The target is a T9SS type A sorting domain-containing protein from Hymenobacter, and the sequence used here may be just one domain of it.

Target sequence: MNTPHGDASFDAPTPELATSGDAIFPDIFPYPPAVEAQASSPFRLDQNYPNPFEGETTVPFVLNTAADVRLDLLDLSGRKVAGVVRKDRAAGAQSIKLNLRGLGLPAGDYLYQLQVTCQHGVFQQRLRMTAE

Starting binder, a 73-residue minibinder: GEYYLTKAEFYKEKNSPNAYLIVYLKSKDGELIRIDYKGNKAIKIMKIILEKYPDFDIFYLSDGRIILIPEEQ

Predicted structure:
Amino acid sequence: MNTPHGDASFDAPTPELATSGDAIFPDIFPYPPAVEAQASSPFRLDQNYPNPFEGETTVPFVLNTAADVRLDLLDLSGRKVAGVVRKDRAAGAQSIKLNLRGLGLPAGDYLYQLQVTCQHGVFQQRLRMTAE
Amino acid sequence: GEYYLTKAEFYKEKNSPNAYLIVYLKSKDGELIRIDYKGNKAIKIMKIILEKYPDFDIFYLSDGRIILIPEEQ
Repeated sequence: MNTPHGDASFDAPTPELATSGDAIFPDIFPYPPAVEAQASSPFRLDQNYPNPFEGETTVPFVLNTAADVRLDLLDLSGRKVAGVVRKDRAAGAQSIKLNLRGLGLPAGDYLYQLQVTCQHGVFQQRLRMTAE
Repeated sequence: GEYYLTKAEFYKEKNSPNAYLIVYLKSKDGELIRIDYKGNKAIKIMKIILEKYPDFDIFYLSDGRIILIPEEQ
């Protein structure tokens, strides 16, 4: 017995899930910015706490304007190992909880990179964290 | 009893129906349940989870896994 939709219809509201061979989730690599501003950053990325940490840590940041944000976790070679996107974030203090144990990522040193896309362009900053 | 979602892990091969979904549930009494789905069922249930839990963070891992964890902010 099939569900009511039972066929290749992928009525996922967001993101779209497809069974016809397309990727279920969008490519989260950065889209090339048309223009990248070199002016003062419209956000402040702060040091994660606790650091060092076991299992979980919090990445705090402050947006000076409304923006989409993407937090990438990189190994020390600069290769992306995980990422999360939050769209339509209001200005103000915000944070993202990283649960490395929940993500199945090993202990070690990582870089975390916040990319902020706003009306003024695309901006990014990275800092280092230590998972024990 | 009533159960709530605490984590989901999803993987789908590109251009293939091969997929798995692992759902982690917890009851109010602290009972932990893991449910595994495969194939088309994993895909269909993942669509439902994404619609039902818009407040979960969606982590995209480089090995192709997608992990949903509560935002808890």

The site centres on an exposed target strand, Val81 to Val84, which pairs with the binder's fourth strand. Around it lie the target's hydrophobic Phe25, Leu98 and Leu103 and its positively charged Arg86, Arg89 and Lys97.

All structures and effects on binding here come from prediction, with none measured in a laboratory. Each mutant is built on, and compared with, the best design so far, called the incumbent. Residues belong to the binder unless identified as the target's.

## Mutant 1

Problem: Does Ile58→Gln make the association with the target less stable?

Solution: No, predicted stability is about the same. Although position 58 lies in the pairing strand, both side chains only graze target Gly83, Val84 and Val85, so there is probably little to lose. The starting design stays.

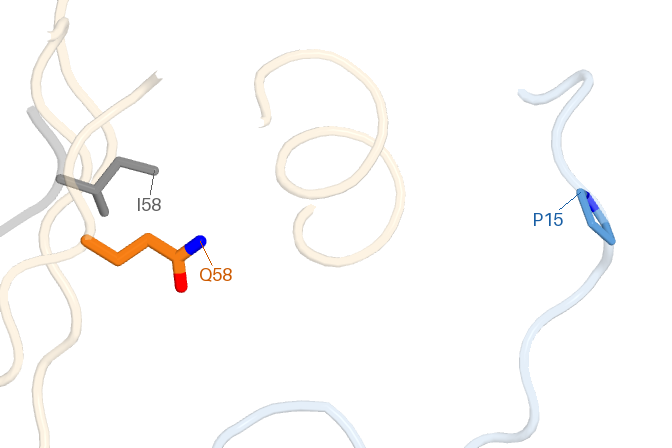
Ile58→Gln near target Pro15, with the old side chain gray, the new one orange and target residues blue. The close-ups each come from a single predicted structure, whose polar contacts are dashed; the text goes by what most predictions agree on, which may be fewer bonds.

## Mutant 2

Problem: Is Lys7→Asp/Leu61→Ala worth pursuing for binding?

Solution: No, it is predicted to bind far worse, and no reliable pose emerges. In the incumbent, Lys7 hydrogen-bonds to the backbone of target Gly102, and Leu61 rests against target Ala82 and Leu103. Aspartate cannot donate that bond and alanine fills less space, so either could be responsible.

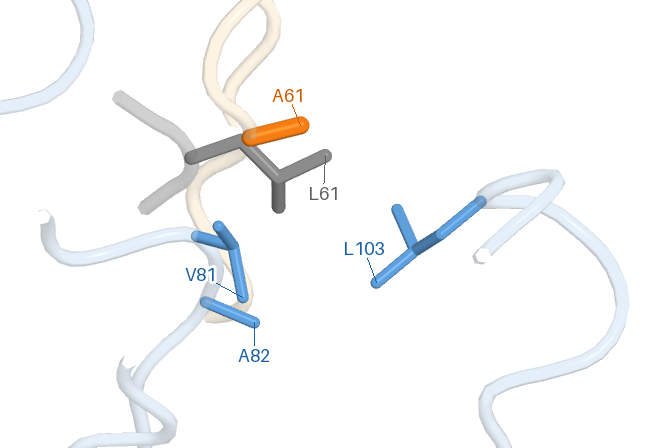
Leu61→Ala with target Val81, Ala82 and Leu103.

## Mutant 3

Problem: With Lys44→His/Asp57→Glu/Phe59→Tyr, would the binder hold the target more firmly?

Solution: No, far less firmly in the prediction, which cannot place it with confidence. Lys44 has no stable contact, Asp57 forms a salt bridge with target Arg86, and Phe59 nestles among target Val84, Leu98 and Leu103. A hydroxyl may be unwelcome among those hydrophobic residues, but the substitutions cannot be judged separately.

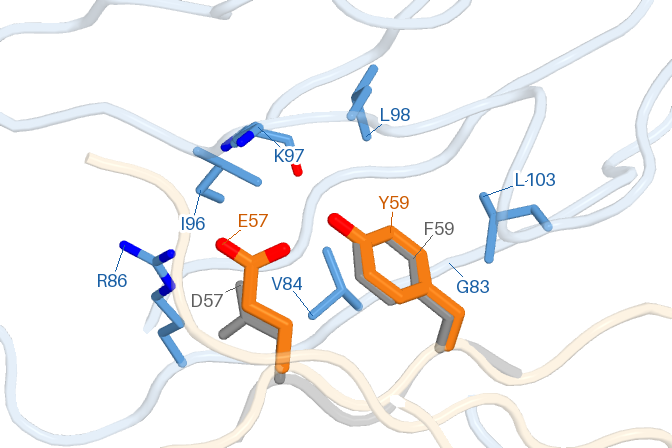
Phe59→Tyr/Asp57→Glu laid onto the earlier pose, with target Val84, Arg86, Leu98 and Leu103.

## Mutant 4

Problem: Is Glu51→Ile a stronger or a weaker candidate for binding?

Solution: Neither; the prediction is about equivalent, and the incumbent stays. This helix position makes no lasting contact with either side chain, so the added hydrophobicity apparently finds no partner.

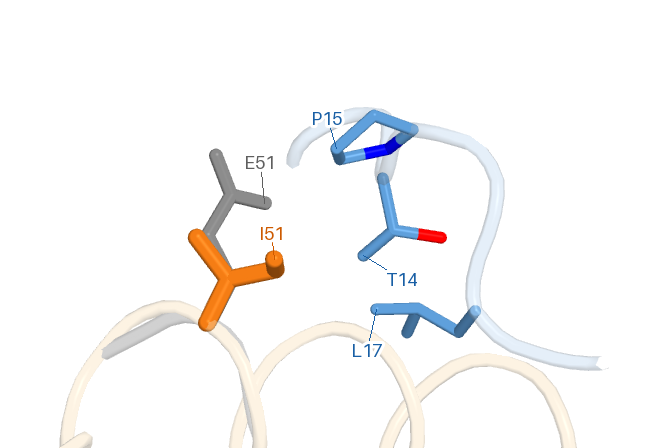
Glu51→Ile, with the old binder laid onto the new pose, near target Thr14, Pro15 and Leu17.

## Mutant 5

Problem: Does Arg65→Tyr/Ile66→Leu destabilize the association?

Solution: Yes, the computed association is much less stable, without a dependable pose. In the incumbent's fifth strand, Arg65 hydrogen-bonds to the backbone of target Leu103 and Ile66 leans on target Phe25. Leucine is the milder chemical change, making tyrosine the likelier but unproven cause.

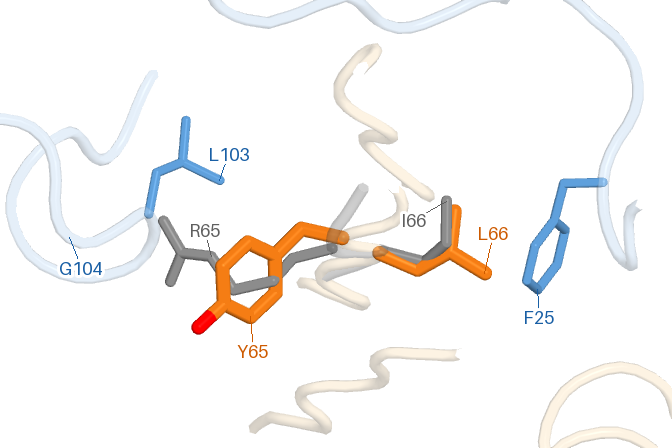
Arg65→Tyr/Ile66→Leu laid onto the earlier pose, with target Phe25, Leu103 and Gly104.

## Mutant 6

Problem: Is Phe59→Trp/Ile69→Val worth pursuing?

Solution: Yes, it is predicted to bind better and becomes the incumbent. Trp59 keeps phenylalanine's contacts with target Val84, Leu98 and Leu103 and adds target Leu73, Ala82 and Gly83. Val69 loses isoleucine's contact with target Leu103. The larger ring plausibly fills the hydrophobic patch better, though the two substitutions are judged only together.

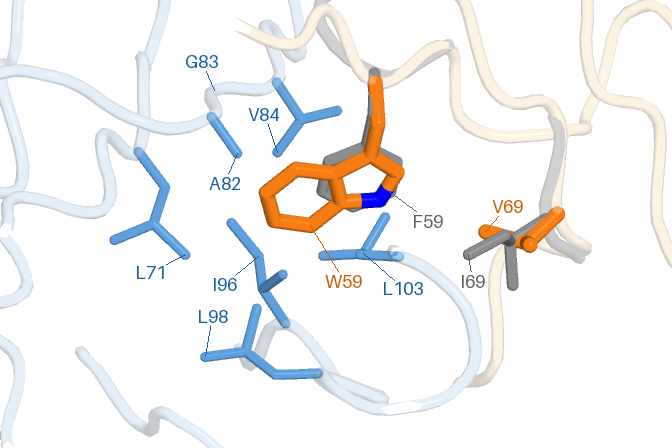
Phe59→Trp/Ile69→Val, with the old binder laid onto the new pose, among target Ala82, Val84, Leu98 and Leu103.

## Mutant 7

Problem: Would Phe10→His/Leu61→Tyr give a firmer hold?

Solution: No, the modelled hold is about as firm, so neither is kept. Tyr61 touches target Ala82 and Leu103, where leucine in this incumbent reaches only the first. However, His10 gives up phenylalanine's contact with target Phe25, and Trp59 slips off target Gly83 and Leu103. Gains and losses may cancel.

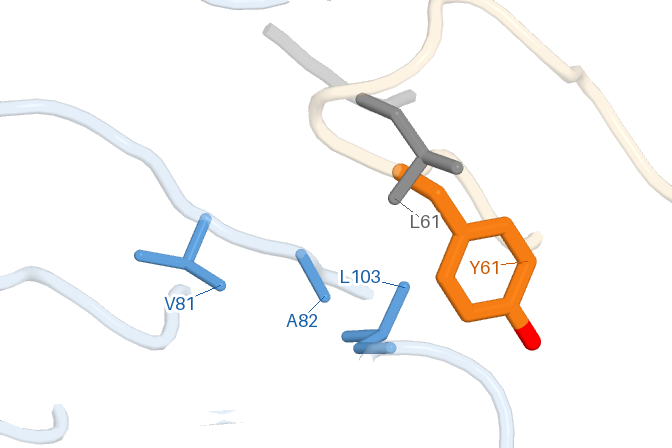
Leu61→Tyr with target Val81, Ala82 and Leu103.

## Mutant 8

Problem: Is Ile67→Tyr/Glu71→Leu/Glu72→Lys a stronger or a weaker candidate?

Solution: Much weaker, the prediction suggests, with no trustworthy pose. In the incumbent, Ile67 lies against target Leu103, Glu71 forms salt bridges with target Arg86 and Arg89, and Glu72 forms one with target Lys97. The mutant removes both negative charges, adds a positive one beside a lysine and enlarges position 67. Any of these could hurt.

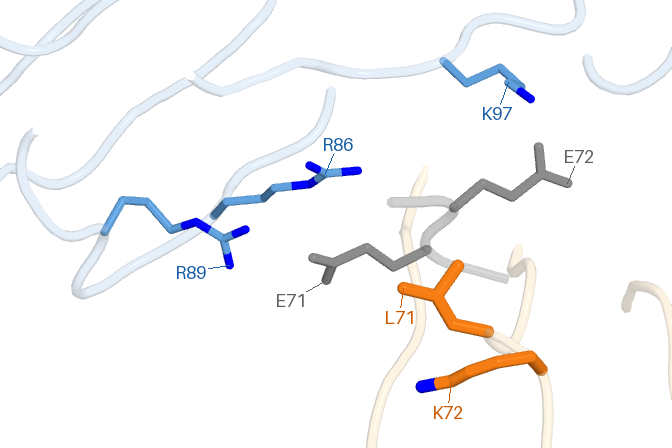
Glu71→Leu/Glu72→Lys laid onto the earlier pose, with target Arg86, Arg89 and Lys97.

## Mutant 9

Problem: Does Asn18→Ile/Val69→Met/Glu71→Gln make the association less stable?

Solution: No, it is predicted to be more stable, and all three carry forward. Where valine had no steady partner, the longer Met69 reaches target Asn99, Gly102 and Leu103, while Trp59 gains target Ile96. Gln71 still touches target Arg86 but forfeits both salt bridges, and position 18 stays off the interface. Methionine's reach is a plausible, though not isolated, explanation.

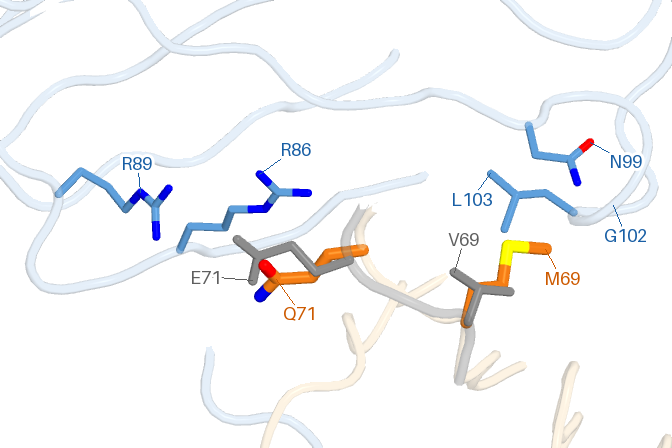
Glu71→Gln/Val69→Met with target Arg86, Arg89, Asn99, Gly102 and Leu103.

## Mutant 10

Problem: Is Gly64→Asn worth pursuing?

Solution: No, predicted binding is far worse. Gly64 has no regular contact, while asparagine brushes target Thr19, Ser20, Gly21 and Ile24. The binder shifts, and Met69 loses target Asn99 and Leu103. Glycine may provide clearance or a backbone shape that the fifth strand needs.

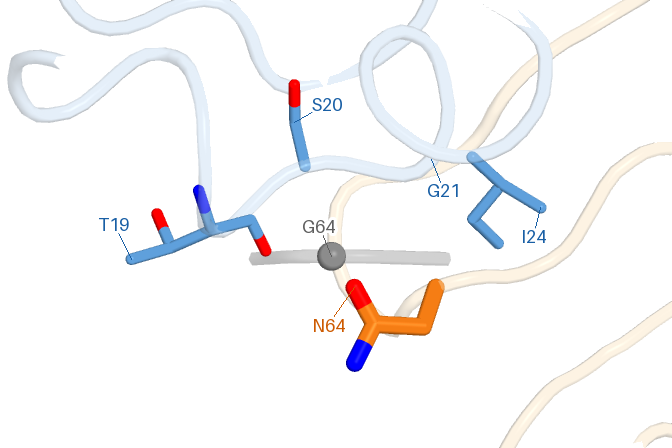
Gly64→Asn with target Thr19, Ser20, Gly21 and Ile24.

## Mutant 11

Problem: With Trp59→Ile, would the binder grip more firmly?

Solution: No, it is expected to grip far less firmly. Tryptophan spans target Leu73, Gly83, Val84, Ile96, Leu98 and Leu103, but isoleucine retains only Leu103. Lys7, Ile67 and Met69 also lose contacts as the pose moves. Hydrophobicity alone seems insufficient here without the ring's breadth.

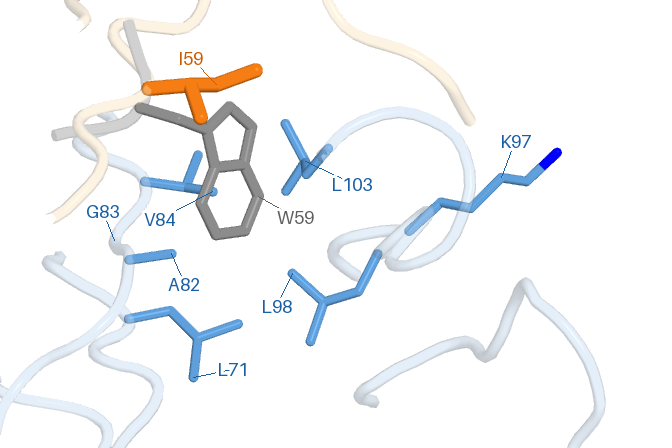
Trp59→Ile with target Gly83, Val84, Leu98 and Leu103.

## Mutant 12

Problem: Does Met69→Gln make a stronger or a weaker candidate?

Solution: Weaker, according to the prediction. Glutamine keeps target Leu103 but loses target Asn99 and Gly102, and Trp59 loses target Ile96. Since the two side chains are similar in length, methionine's nonpolar character probably matters as well as its reach.

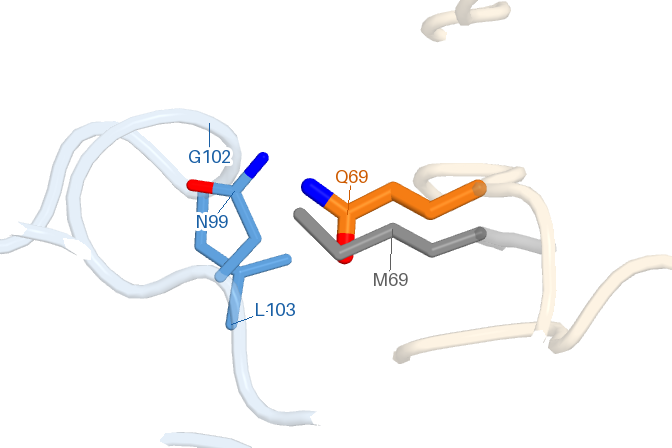
Met69→Gln with target Asn99, Gly102 and Leu103.

## Mutant 13

Problem: Does Lys12→Met make the association less stable?

Solution: Yes, modelled stability falls. Lys12, in the first strand, rests on target Leu17, whereas methionine finds no consistent partner, and Met69 loses target Asn99. The contacts do not reveal why the more hydrophobic residue fails to engage a leucine.

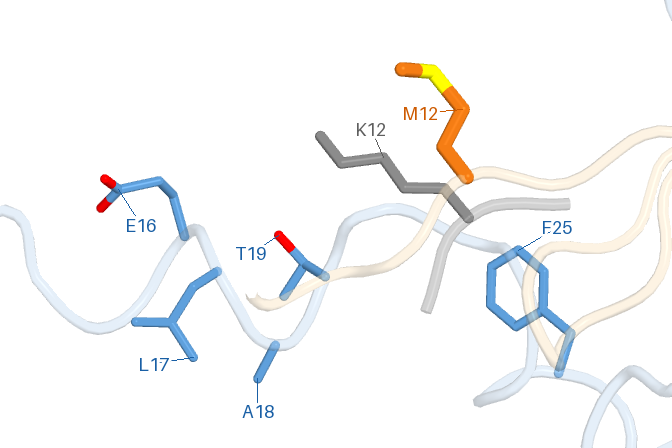
Lys12→Met with target Glu16, Leu17, Ala18, Thr19 and Phe25.

## Mutant 14

Problem: Is Ser62→Leu worth pursuing?

Solution: No, it is predicted to bind worse. In the loop after the pairing strand, both residues keep a backbone-to-backbone hydrogen bond with target Val81, but serine's hydroxyl adds another to that backbone. Leucine trades this for contact with target Arg79, apparently a poor exchange.

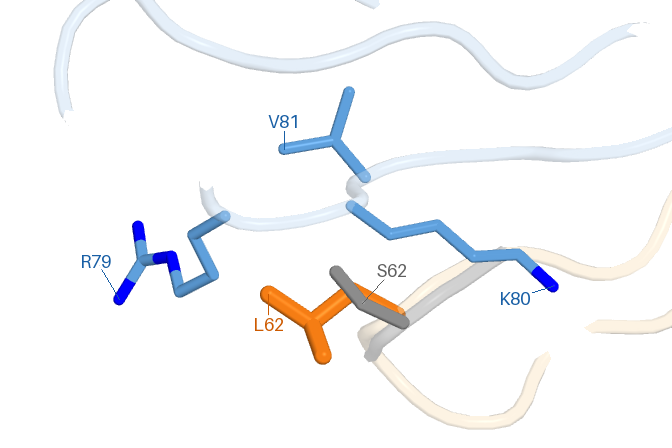
Ser62→Leu with target Arg79, Lys80 and Val81.

## Mutant 15

Problem: Would Ile67→Tyr/Met69→Lys/Gln71→Glu hold the target more firmly?

Solution: No, the computed hold is much looser. Glu71 restores the salt bridges to target Arg86 and Arg89, but Tyr67 and Lys69 both lose touch with the surface around target Leu103, and Trp59 sheds contacts. The recovered charge pairs seem unable to make up for the lost packing.

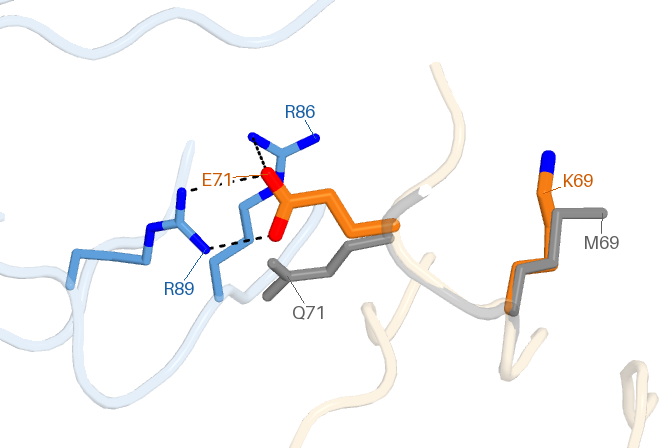
Gln71→Glu/Met69→Lys, with the old binder laid onto the new pose, and target Arg86 and Arg89.

## Mutant 16

Problem: Is Lys7→Ser/Ser62→Tyr/Ile66→Leu a stronger or a weaker candidate?

Solution: Neither; predicted binding is about equal, and the incumbent stays. Ser7 loses the bond to target Gly102, Arg65 loses its bond to target Leu103, and Leu66 touches target Ile24 instead of Phe25. Tyr62 lacks serine's extra bond to target Val81, but hydrogen-bonds to target Arg70 and adds contact with target Lys80 and Ala82, which may compensate.

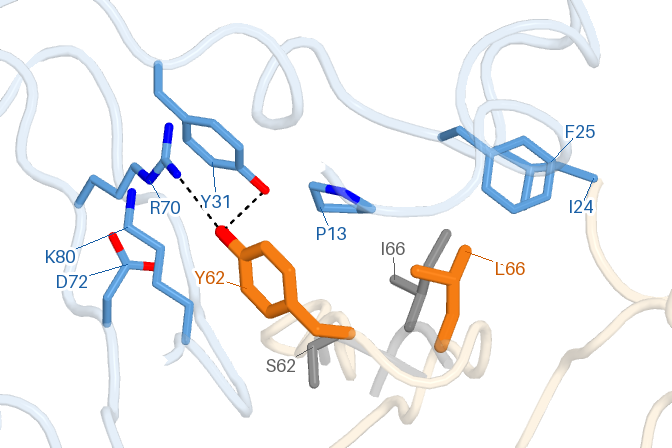
Ser62→Tyr/Ile66→Leu with target Ile24, Phe25, Arg70 and Lys80.

## Mutant 17

Problem: Does Gly1→Met destabilize the association?

Solution: No, predicted stability rises, and this mutant becomes the incumbent. Neither terminal residue has a steady contact with the target. The pose shifts and Tyr60 gains target Ile24, but the contacts do not explain how this distant substitution helps.

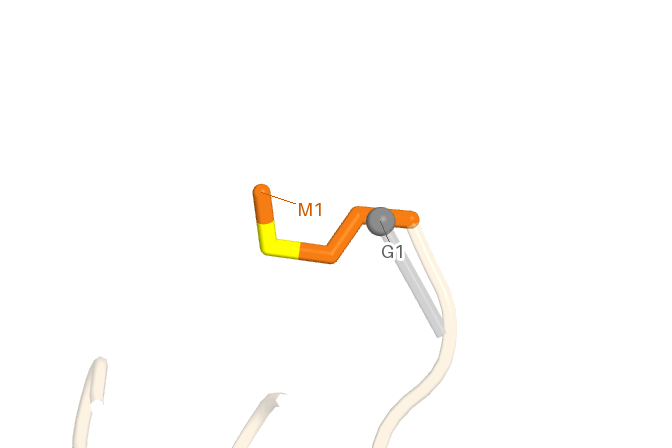
Gly1→Met, with the old binder laid onto the new pose and no target residue close enough to draw.

## Mutant 18

Problem: Is Ile48→Asp/Met69→Glu worth pursuing?

Solution: No, it is expected to bind far worse. In the helix, Asp48 loses isoleucine's contact with target Phe10. Glu69 merely skims target Asn99 and Gly102 and no longer reaches target Leu103. Each puts a charge where a nonpolar side chain packed, so both may contribute.

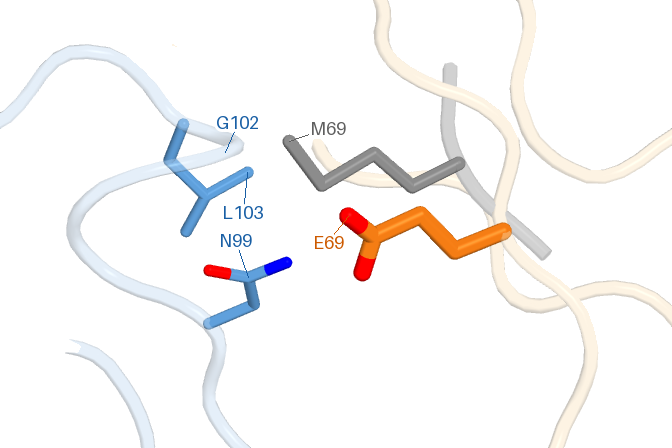
Met69→Glu with target Asn99, Gly102 and Leu103.

## Mutant 19

Problem: With Lys14→Arg, would the binder hold on more firmly?

Solution: No, about as firmly in the prediction, so it is not kept. Arginine turns a glancing loop contact with target Asp22 into a salt bridge, while Tyr60 loses target Ile24. A peripheral charge pair may be worth little when water competes for both partners.

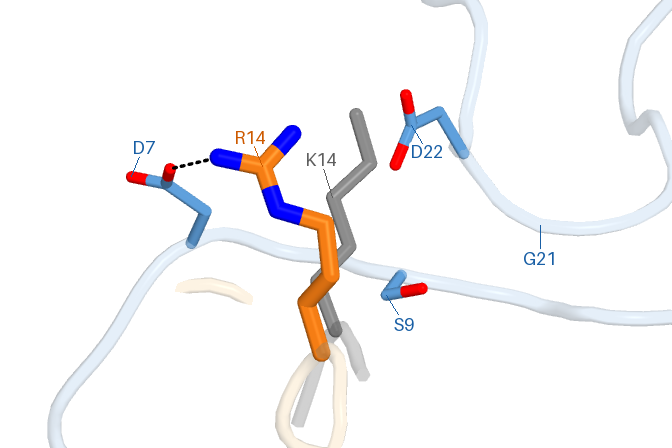
Lys14→Arg, with the old binder laid onto the new pose, near target Asp7, Ser9, Gly21 and Asp22.

## What the predictions favor

The best design is mutant 17, which differs from the start by Gly1→Met/Asn18→Ile/Phe59→Trp/Ile69→Met/Glu71→Gln. It is predicted to bind far better, with a confidently modelled interface.

Final sequence: MEYYLTKAEFYKEKNSPIAYLIVYLKSKDGELIRIDYKGNKAIKIMKIILEKYPDFDIWYLSDGRIILMPQEQ

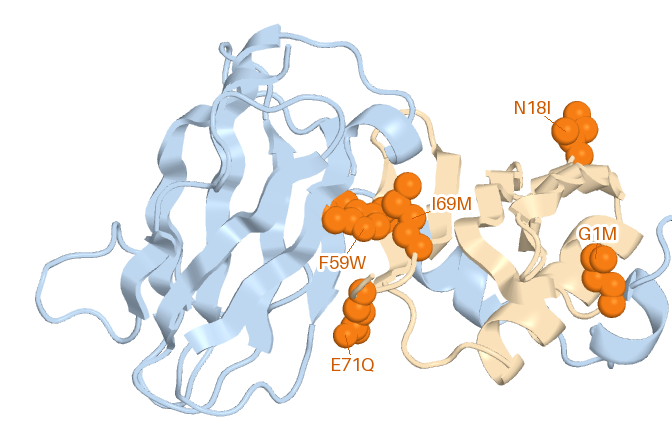
The final complex, with the target pale blue, the binder pale orange and side chains that differ from the start as orange spheres.

The predictions favor a binder that pairs Tyr60 and Ser62 with the backbone of target Gly83 and Val81, then covers the neighbouring hydrophobic surface. Position 59 does best with a broad aromatic ring, tryptophan, across target Val84, Ile96, Leu98 and Leu103. Position 69 does best with long, nonpolar methionine against target Asn99, Gly102 and Leu103. Leu61 and Ile67 complete the packing around target Leu103. Position 62 appears to suit a side chain that can hydrogen-bond.

Around this core, Asp57 pairs with target Arg86, and Lys7 and Arg65 bond to the target's backbone, although those two bonds can be lost in a mutant with unchanged predicted binding. Salt bridges from positions 14 and 71 appear optional.

The predictions argue against shrinking position 59 to isoleucine, making position 69 polar or charged, or replacing Gly64 with asparagine, Lys12 with methionine or Ser62 with leucine. Tyrosine at 59, 65 or 67 and aspartate at 48 also deserve caution, though each fares badly only in combination with other substitutions.